Client: The target's binding site has an arginine standing among a cluster of isoleucines. What protein is this, and what are we starting from?

Consultant: It is a bacterial ATPase family protein associated with various cellular activities (AAA), possibly just one domain of it.

The target's sequence is: MVLTSNNYRDMSDALKRRCIHIYIEYPERDLELRIVTIKIPGITERLAGQVVDAVRRVRGVDLKKKPCISETIDWARALIALNVEDITPEVLVETLNMLCKYRSDAEAVKLRAQELLG

The starting design, a 93-residue minibinder, is: HHPYLRRFEAARSAEEQLQALVDGITYVVRRKDFSRANKQEIARMLELFLQQNDAPQYREVRGAMRRTLAAIRNGDSDAKVDDLQAQVIAELV

Co-folded model of the target and the binder:
């Protein structure tokens, strides 16, 4: 662990004081898609749809911590930066750390990547 | 008569107010329940937040809130109000 729990909490709290912390647990597809499109101007409808649908399929796996809308947005930004045009099982596996906080969750998704996207 | 406005009014912080507002918007969008009563409750929460919270961190979301409130007051289409409500949420995530 790179940070102690107190240092991590204090740093996280300082970052949160600059940002508003609102919880949206697993929004409807249409709302999630709309928010992604607003947050990432210029994302194509094709990629935005693939991102949202992939994340929703990942949420179908029995995970300790399912990705919320902030992970969807961060993942979409990363895929654009990587010039991804289509989300393949290989892309998902290579970027799982952005969707899954726990290694066990990442392994569960990795085992099912072809089933989820293939 | 909508439970989210009561929760908003009982909130002890701007963050609790925002959570009640987001839950109210999410409920309306999920149910496609754009009744006049639901719009007026959302408008009331927007009004109260705008009156009570002007810290710099809220500048962008307050802009989205003003546009949404104006659209509700003008009787703009449900589609336009829905898009503006999504913009309010987008500023919070």
């Amino acid at each position: 662990m790179v940070l102690t729990s107190n240092n991590y909490r204090d740093m996280s709290d300082a970052l949160k004081r600059r940002c508003i912390h609102i919880y949206i647990e697993y929004p409807e597809r249409d709302l999630e898609l709309r928010i992604v499109t607003i947050k990432i101007p210029g994302i194509t409808e094709r990629l935005a749809g693939q991102v949202v649908d992939a994340v929703r399929r990942v949420r179908g796996v029995d995970l300790k911590k399912k990705p919320c809308i902030s992970e969807t947005i961060d993942w979409a930004r990363a895929l654009i930066a990587l010039n991804v045009e289509d989300i393949t099982p290989e892309v998902l596996v290579e970027t799982l750390n952005m969707l899954c906080k726990y290694r066990s969750d990442a392994e569960a998704v990795k085992l099912r990547a072809q089933e989820l996207l293939g | 008569h909508h439970p989210y406005l009561r929760r908003f009014e009982a909130a002890r912080s701007a963050e609790e107010q925002l959570q009640a507002l987001v839950d109210g918007i999410t409920y309306v969008v999920r149910r496609k329940d754009f009744s006049r009563a639901n719009k007026q409750e959302i408008a009331r929460m927007l009004e109260l937040f705008l009156q009570q919270n002007d810290a710099p961190q809220y500048r962008e979301v307050r802009g989205a809130m003003r546009r949404t409130l104006a659209a509700i007051r003008n009787g703009d289409s449900d589609a336009k109000v829905d898009d503006l409500q999504a913009q309010v949420i987008a500023e919070l995530v």

All structures and binding effects here are computed estimates, and only experiments could confirm them.

Client: How does the starting binder sit?

Consultant: Its second helix lies against target residues including Ile22 and Ile24. Its fifth helix and tail cover the target's Ile35, Ile38 and Lys39, while binder Asp82 and Asp83 form salt bridges with that arginine, Arg34. Each trial alters the parent, meaning the best design so far.

Client: What happens with the binder substitutions glutamine 19 to tyrosine and alanine 90 to aspartate?

Consultant: Predicted affinity falls sharply, and no reliable pose emerges. In the parent, Gln19 hydrogen-bonds to the backbone of target Tyr23, and Ala90 rests against target Ile38 and Lys39. Tyrosine might disrupt that bond, or aspartate might put charge against the isoleucine.

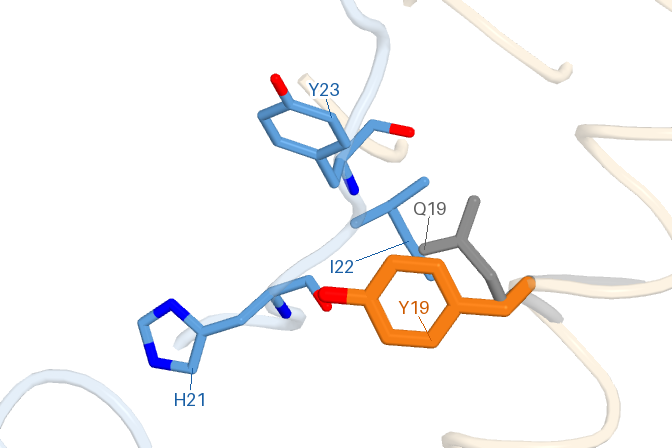
Glutamine 19 to tyrosine, overlaid on the parent's pose near target His21, Ile22 and Tyr23, with the old side chain gray, the new orange and target residues blue. Dashes in these pictures mark polar contacts in a single prediction; the discussion ignores those that don't recur across predictions.

Client: And tyrosine 58 to arginine with alanine 90 to tyrosine?

Consultant: That is a far poorer predicted binder, with no dependable placement. Tyr58, in a binder loop, lies on target Ile20, a poor partner for a charged group. A ring at 90 may also crowd the target.

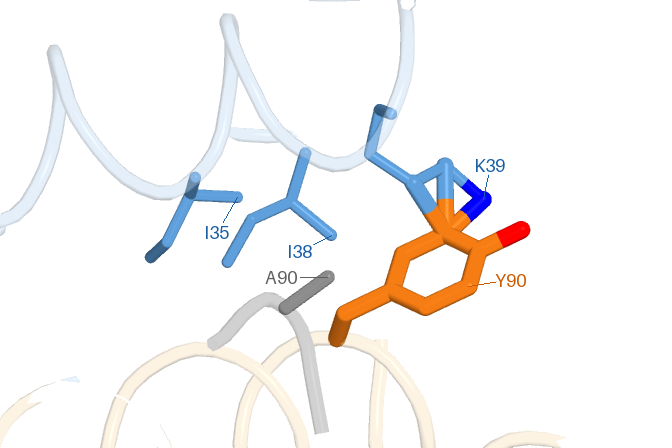
Alanine 90 to tyrosine, beside target Ile35, Ile38 and Lys39.

Client: What about leucine 18 to phenylalanine and valine 22 to alanine, both in the second helix?

Consultant: The pair is predicted to weaken binding. Position 18 trades target Ile22 for Ile20. Val22 nestles against target Ile22 and Ile24, whereas alanine only grazes Ile22, so lost hydrophobic packing is a plausible cause.

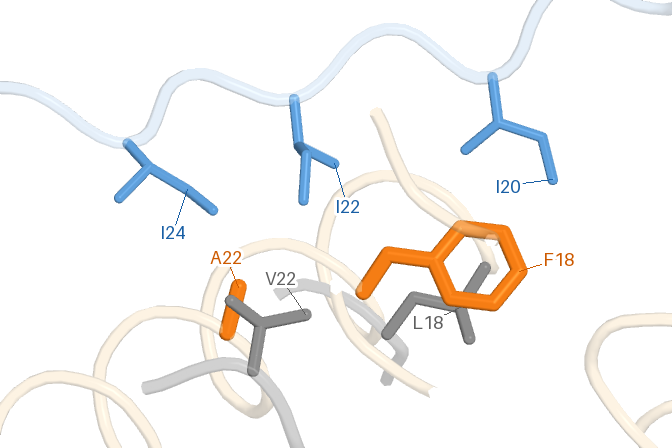
Leucine 18 to phenylalanine and valine 22 to alanine, with target Ile20, Ile22 and Ile24.

Client: Suppose we combine arginine 30 to phenylalanine, alanine 86 to tyrosine and isoleucine 89 to glutamate.

Consultant: The result is far inferior by the score, and its pose is uncertain. The original residues touch target Glu28, Arg34 and Ile35, respectively. Placing glutamate against Ile35 looks costly, though either new ring could contribute.

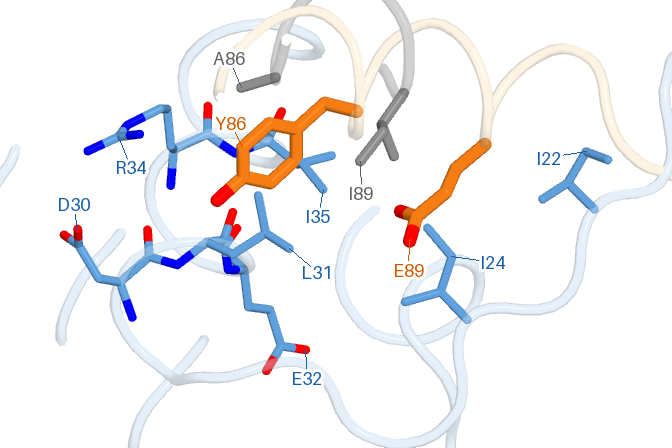
Alanine 86 to tyrosine and isoleucine 89 to glutamate, overlaid on the parent's pose near target Leu31, Arg34 and Ile35.

Client: How about glutamine 19 to valine, alanine 90 to methionine and valine 93 to aspartate?

Consultant: Expect a much weaker binder, with no trustworthy pose. The parent's terminal Val93 sits among target Ile24, Lys39 and Ile69, largely nonpolar surroundings for an aspartate. Valine also cannot make a side-chain hydrogen bond at 19, and methionine needs extra room at 90.

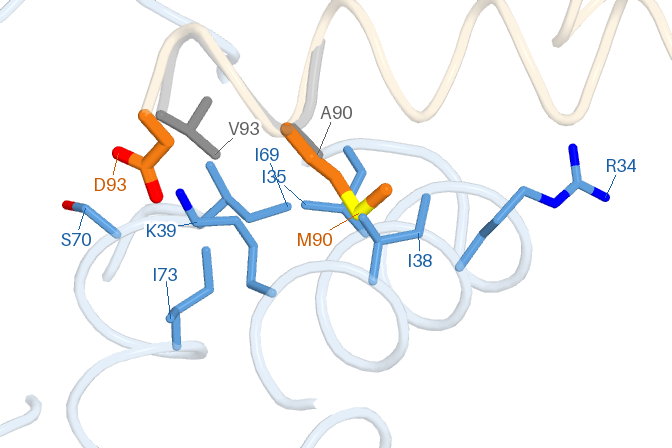
Valine 93 to aspartate and alanine 90 to methionine, overlaid on the parent's pose near target Ile38, Lys39 and Ile69.

Client: What do glutamine 19 to glutamate and leucine 92 to glutamate do?

Consultant: They are predicted to weaken binding greatly, leaving the pose unresolved. Leu92 covers target Ile20 and Ile22, where a carboxylate would probably lose water without gaining a partner. Glutamate at 19 also lacks glutamine's hydrogen-bond donor.

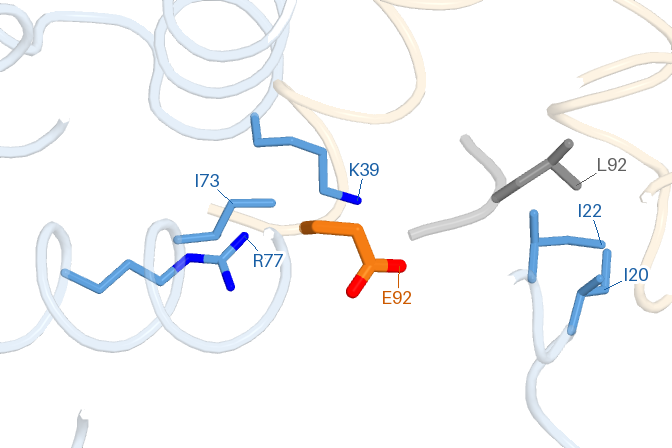
Leucine 92 to glutamate, overlaid on the parent's pose near target Ile20 and Ile22.

Client: And aspartate 83 to lysine with isoleucine 89 to tryptophan?

Consultant: Predicted affinity falls steeply, with no convincing complex. Lysine replaces a salt-bridge partner of target Arg34 with a like charge, and tryptophan may be too bulky where Ile89 meets target Ile35.

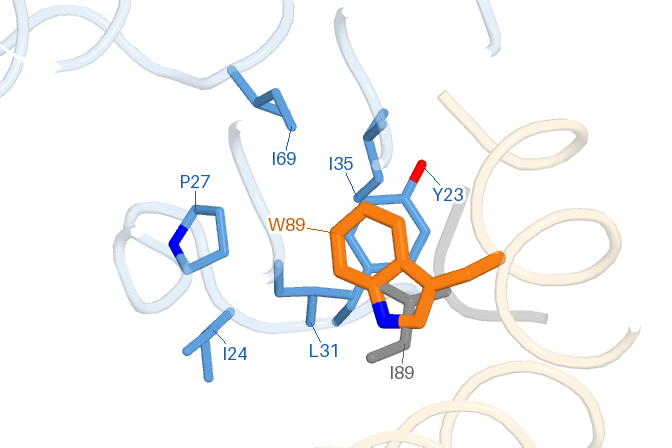
Isoleucine 89 to tryptophan, near target Ile24, Leu31 and Ile35.

Client: What comes of leucine 18 to tyrosine, aspartate 83 to methionine and alanine 86 to leucine?

Consultant: This makes a much poorer predicted binder that settles into no clear pose. Methionine cannot form the salt bridge to target Arg34. The larger residues may also fit badly, at 86 against that arginine and at 18 against target Ile22.

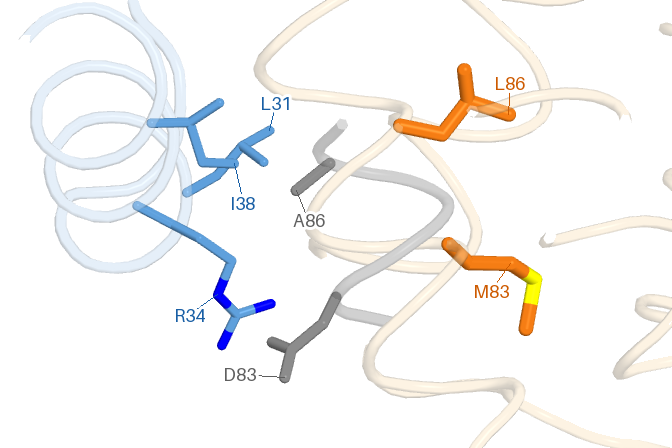
Alanine 86 to leucine and aspartate 83 to methionine, overlaid on the parent's pose by target Leu31, Arg34 and Ile38.

Client: How do threonine 26 to valine and aspartate 82 to serine fare?

Consultant: The variant is superior by the score and becomes the parent. Thr26 brushes target Leu31; valine, similarly shaped but nonpolar, brushes Ile24 too. Ser82 gives up the salt bridge to target Arg34, while binder Gln87 now leans on target Ile38. Better hydrophobic contact may outweigh the lost bridge, but neither substitution is isolated.

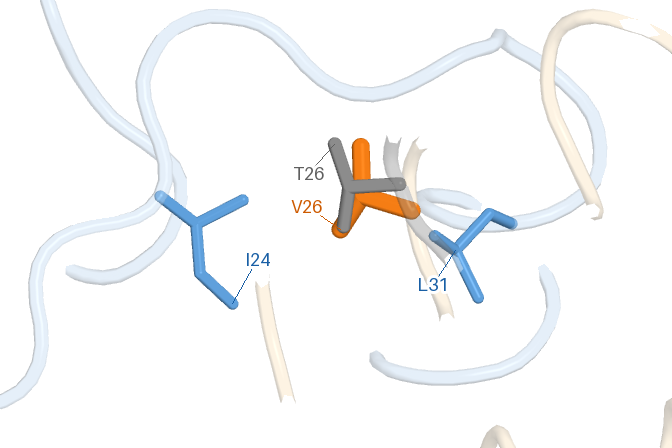
Threonine 26 to valine, with target Ile24 and Leu31.

Client: What about glutamine 19 to valine with valine 22 to leucine?

Consultant: Predicted affinity falls a long way. The binder shifts, and Val19 meets target Arg18, without glutamine's bond to the Tyr23 backbone. Leu22 keeps target Ile22 but loses Ile24. Binder Ser82 and Val93 gain contacts, apparently too little to compensate as Ala86 and Gln87 leave target Arg34 and Ile38.

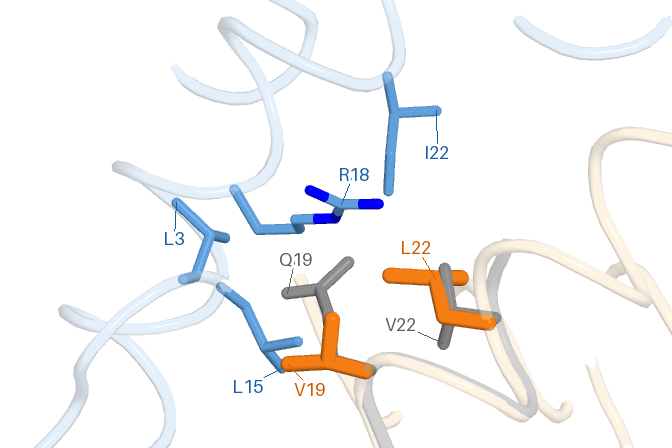
Glutamine 19 to valine and valine 22 to leucine near target Arg18 and Ile22, with the parent overlaid on the new pose.

Client: Take aspartate 23 to arginine, aspartate 83 to asparagine and alanine 90 to glutamate.

Consultant: That is expected to be a far weaker binder, with no credible pose. Asp23 only skims target Tyr23. Likelier causes are neutralizing the partner of target Arg34 and putting a long, charged side chain against target Ile38.

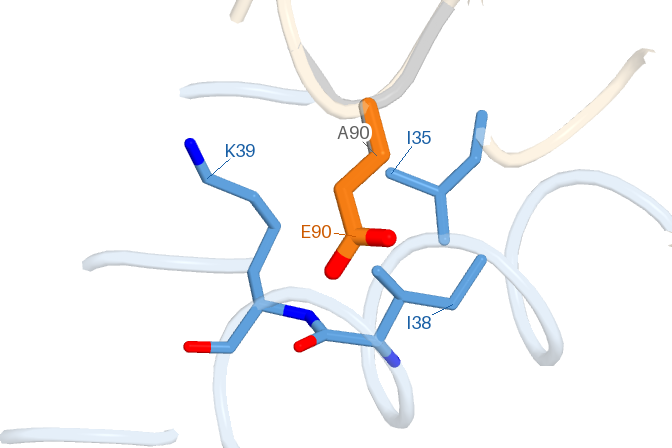
Alanine 90 to glutamate, overlaid on the parent's pose beside target Ile35, Ile38 and Lys39.

Client: And glutamate 60 to arginine, glutamine 87 to arginine and glutamate 91 to arginine?

Consultant: The design is inferior by the score, and its pose moves. Arg87 still lies on target Ile38, but positions 60 and 91 lose their light contact with target Arg17. Added positive charge probably suits this basic surface poorly.

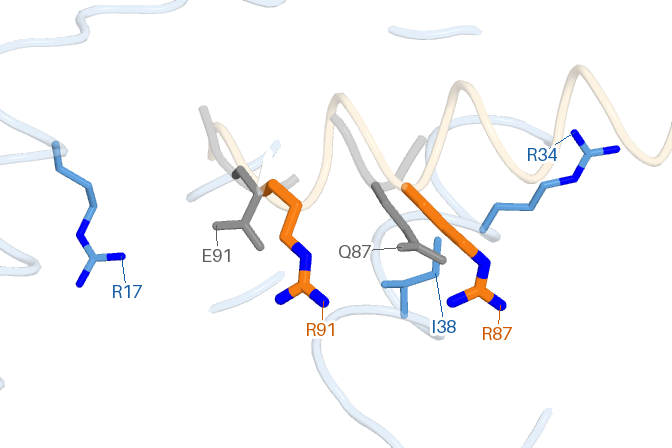
Glutamine 87 to arginine and glutamate 91 to arginine, with target Arg17, Arg34 and Ile38.

Client: What follows from tyrosine 27 to aspartate, alanine 37 to serine and alanine 86 to valine?

Consultant: They give a better predicted binder, and all three carry forward. Positions 27 and 37 make no lasting target contact before or after. Val86 reaches target Leu31 and Ile38 as well as alanine's partner, Arg34, suggesting it fills a hydrophobic gap, though it is not tested alone. Binder Val26 also settles onto target Leu31, and Ser82 hydrogen-bonds to Arg34.

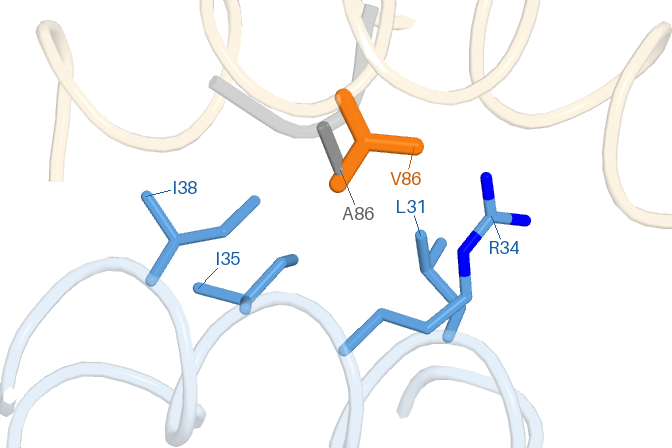
Alanine 86 to valine, among target Leu31, Arg34, Ile35 and Ile38.

Client: How about leucine 18 to tyrosine with glutamine 87 to tryptophan?

Consultant: A much weaker binder is expected, in a different pose. Tyr18 loses leucine's slight contact with target Ile20 and Ile22, while Trp87 presses on Ile38, which glutamine now only grazes. The rings may not fit the parent's arrangement.

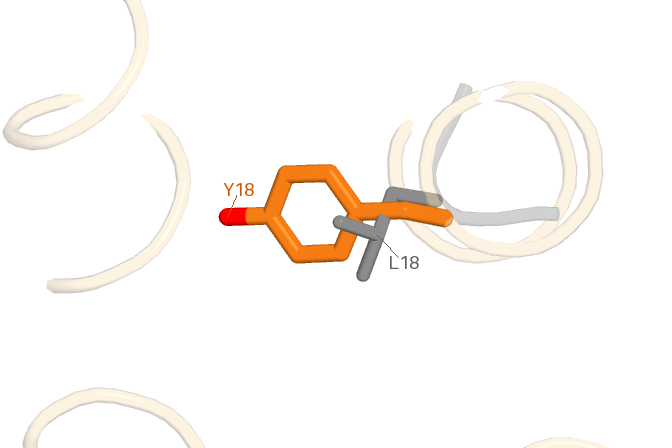
Leucine 18 to tyrosine, with the parent overlaid on the new pose and no target residue close enough to draw.

Client: And arginine 30 to phenylalanine with glutamate 60 to lysine?

Consultant: Predicted affinity falls. Phe30 keeps the contact with target Glu28, but Lys60 loses glutamate's salt bridge to target Arg17, which may matter more than ending a repulsion with target Asp13. Binder Glu15 also lets go of target His21.

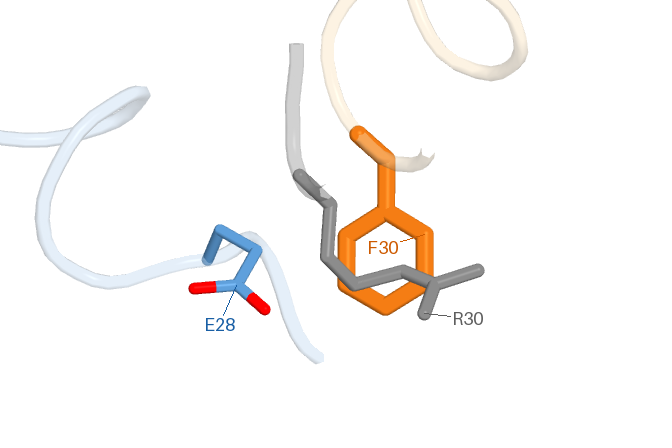
Arginine 30 to phenylalanine, beside target Glu28.

Client: What do valine 26 to leucine and serine 82 to glutamate do?

Consultant: The variant is about level by the score, so the parent stays. Position 26 swaps target Leu31 for Ile24. Glu82 replaces serine's hydrogen bonds to target Arg34 with a salt bridge, but binder Asp83 loses its own bridge and Arg30 leaves target Glu28. Gains and losses seem to cancel.

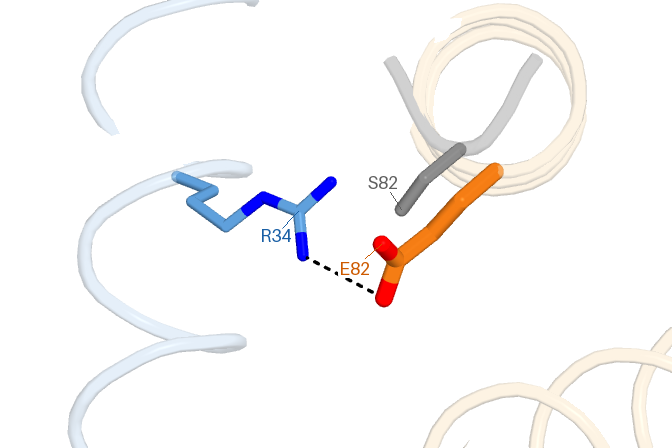
Serine 82 to glutamate, with target Arg34.

Client: Consider glutamate 60 to asparagine, valine 86 to asparagine and glutamine 87 to methionine.

Consultant: These are predicted to weaken binding. Asn60 loses the bridge to target Arg17, polar Asn86 keeps Leu31 and Arg34 but loses Ile38, and Met87 only brushes Arg34 and Ile38. Binder Ser82's hydrogen bonds also go. A new bridge from binder Arg30 to target Glu28 apparently cannot offset all this.

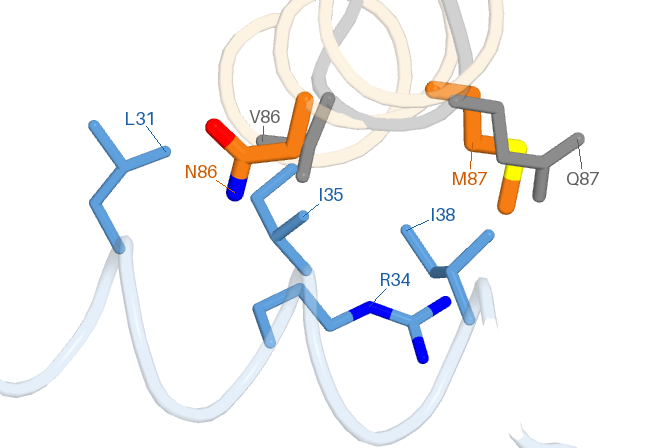
Valine 86 to asparagine and glutamine 87 to methionine, near target Leu31, Arg34, Ile35 and Ile38.

Client: What about aspartate 23 to asparagine and glycine 63 to alanine?

Consultant: Predicted affinity rises, and this becomes the parent. The pose shifts: where Asp23 skims target Tyr23, Asn23 rests on Ile20, and binder Val26 gains Ile20 and Tyr23. Losing the charge may ease that packing, while Ala63, with no steady target contact, may stabilize its helix. The gain comes despite binder Glu15 and Gln19 losing their hydrogen bonds and Arg7 approaching target Arg17.

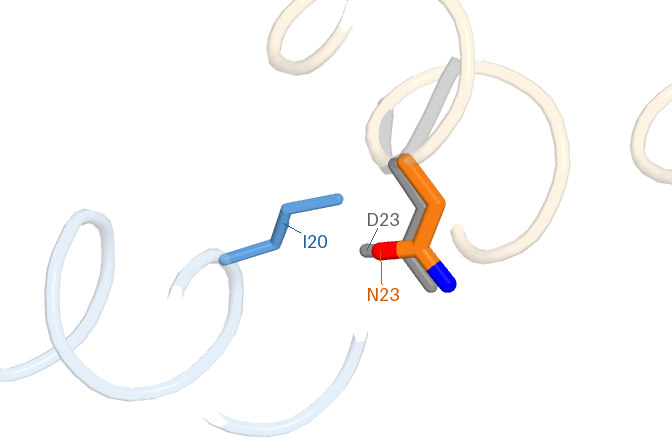
Aspartate 23 to asparagine by target Ile20, with the parent overlaid on the new pose.

Client: Which design is best overall?

Consultant: That one, a far better predicted binder than the start, with a confidently modelled interface. It carries Asn23, Val26, Asp27, Ser37, Ala63, Ser82 and Val86.

Its sequence is: HHPYLRRFEAARSAEEQLQALVNGIVDVVRRKDFSRSNKQEIARMLELFLQQNDAPQYREVRAAMRRTLAAIRNGDSDAKVSDLQVQVIAELV

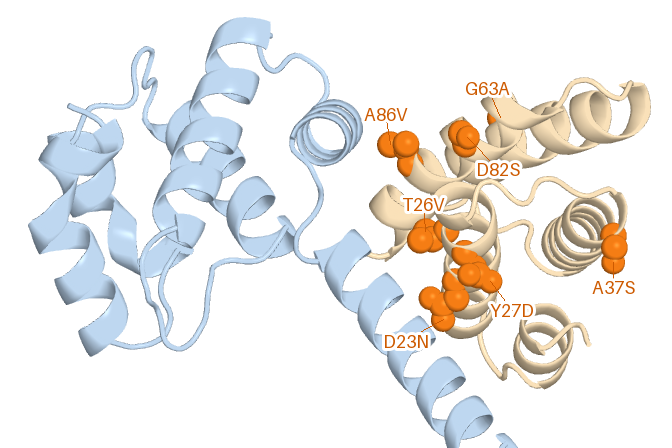
The final complex, with the target pale blue, the binder pale orange and side chains that differ from the start as orange spheres.

Client: So what does this target want from a binder?

Consultant: The predictions favor compact hydrophobic side chains over its isoleucines. Binder Val86 and Ile89 together cover target Ile24, Leu31, Ile35 and Ile38, Ala90 fits against Ile38 and Lys39, and Val93 reaches Ile69. On the second helix, Val22, neutral Asn23 and Val26 cover target Ile20, Tyr23 and Ile24. For polar contacts, binder Asp83 pairs with target Arg34, Gln85 hydrogen-bonds to Tyr23, and the Ala90 backbone bonds to Lys39. One acid beside Arg34 appears sufficient.

The predictions disfavor charges at 89, 92 and 93, anything tried in place of Ala90, rings at 18, 86 or 89, and positive residues at 60 or 83. Since the substitutions come in groups, these are patterns rather than isolated effects.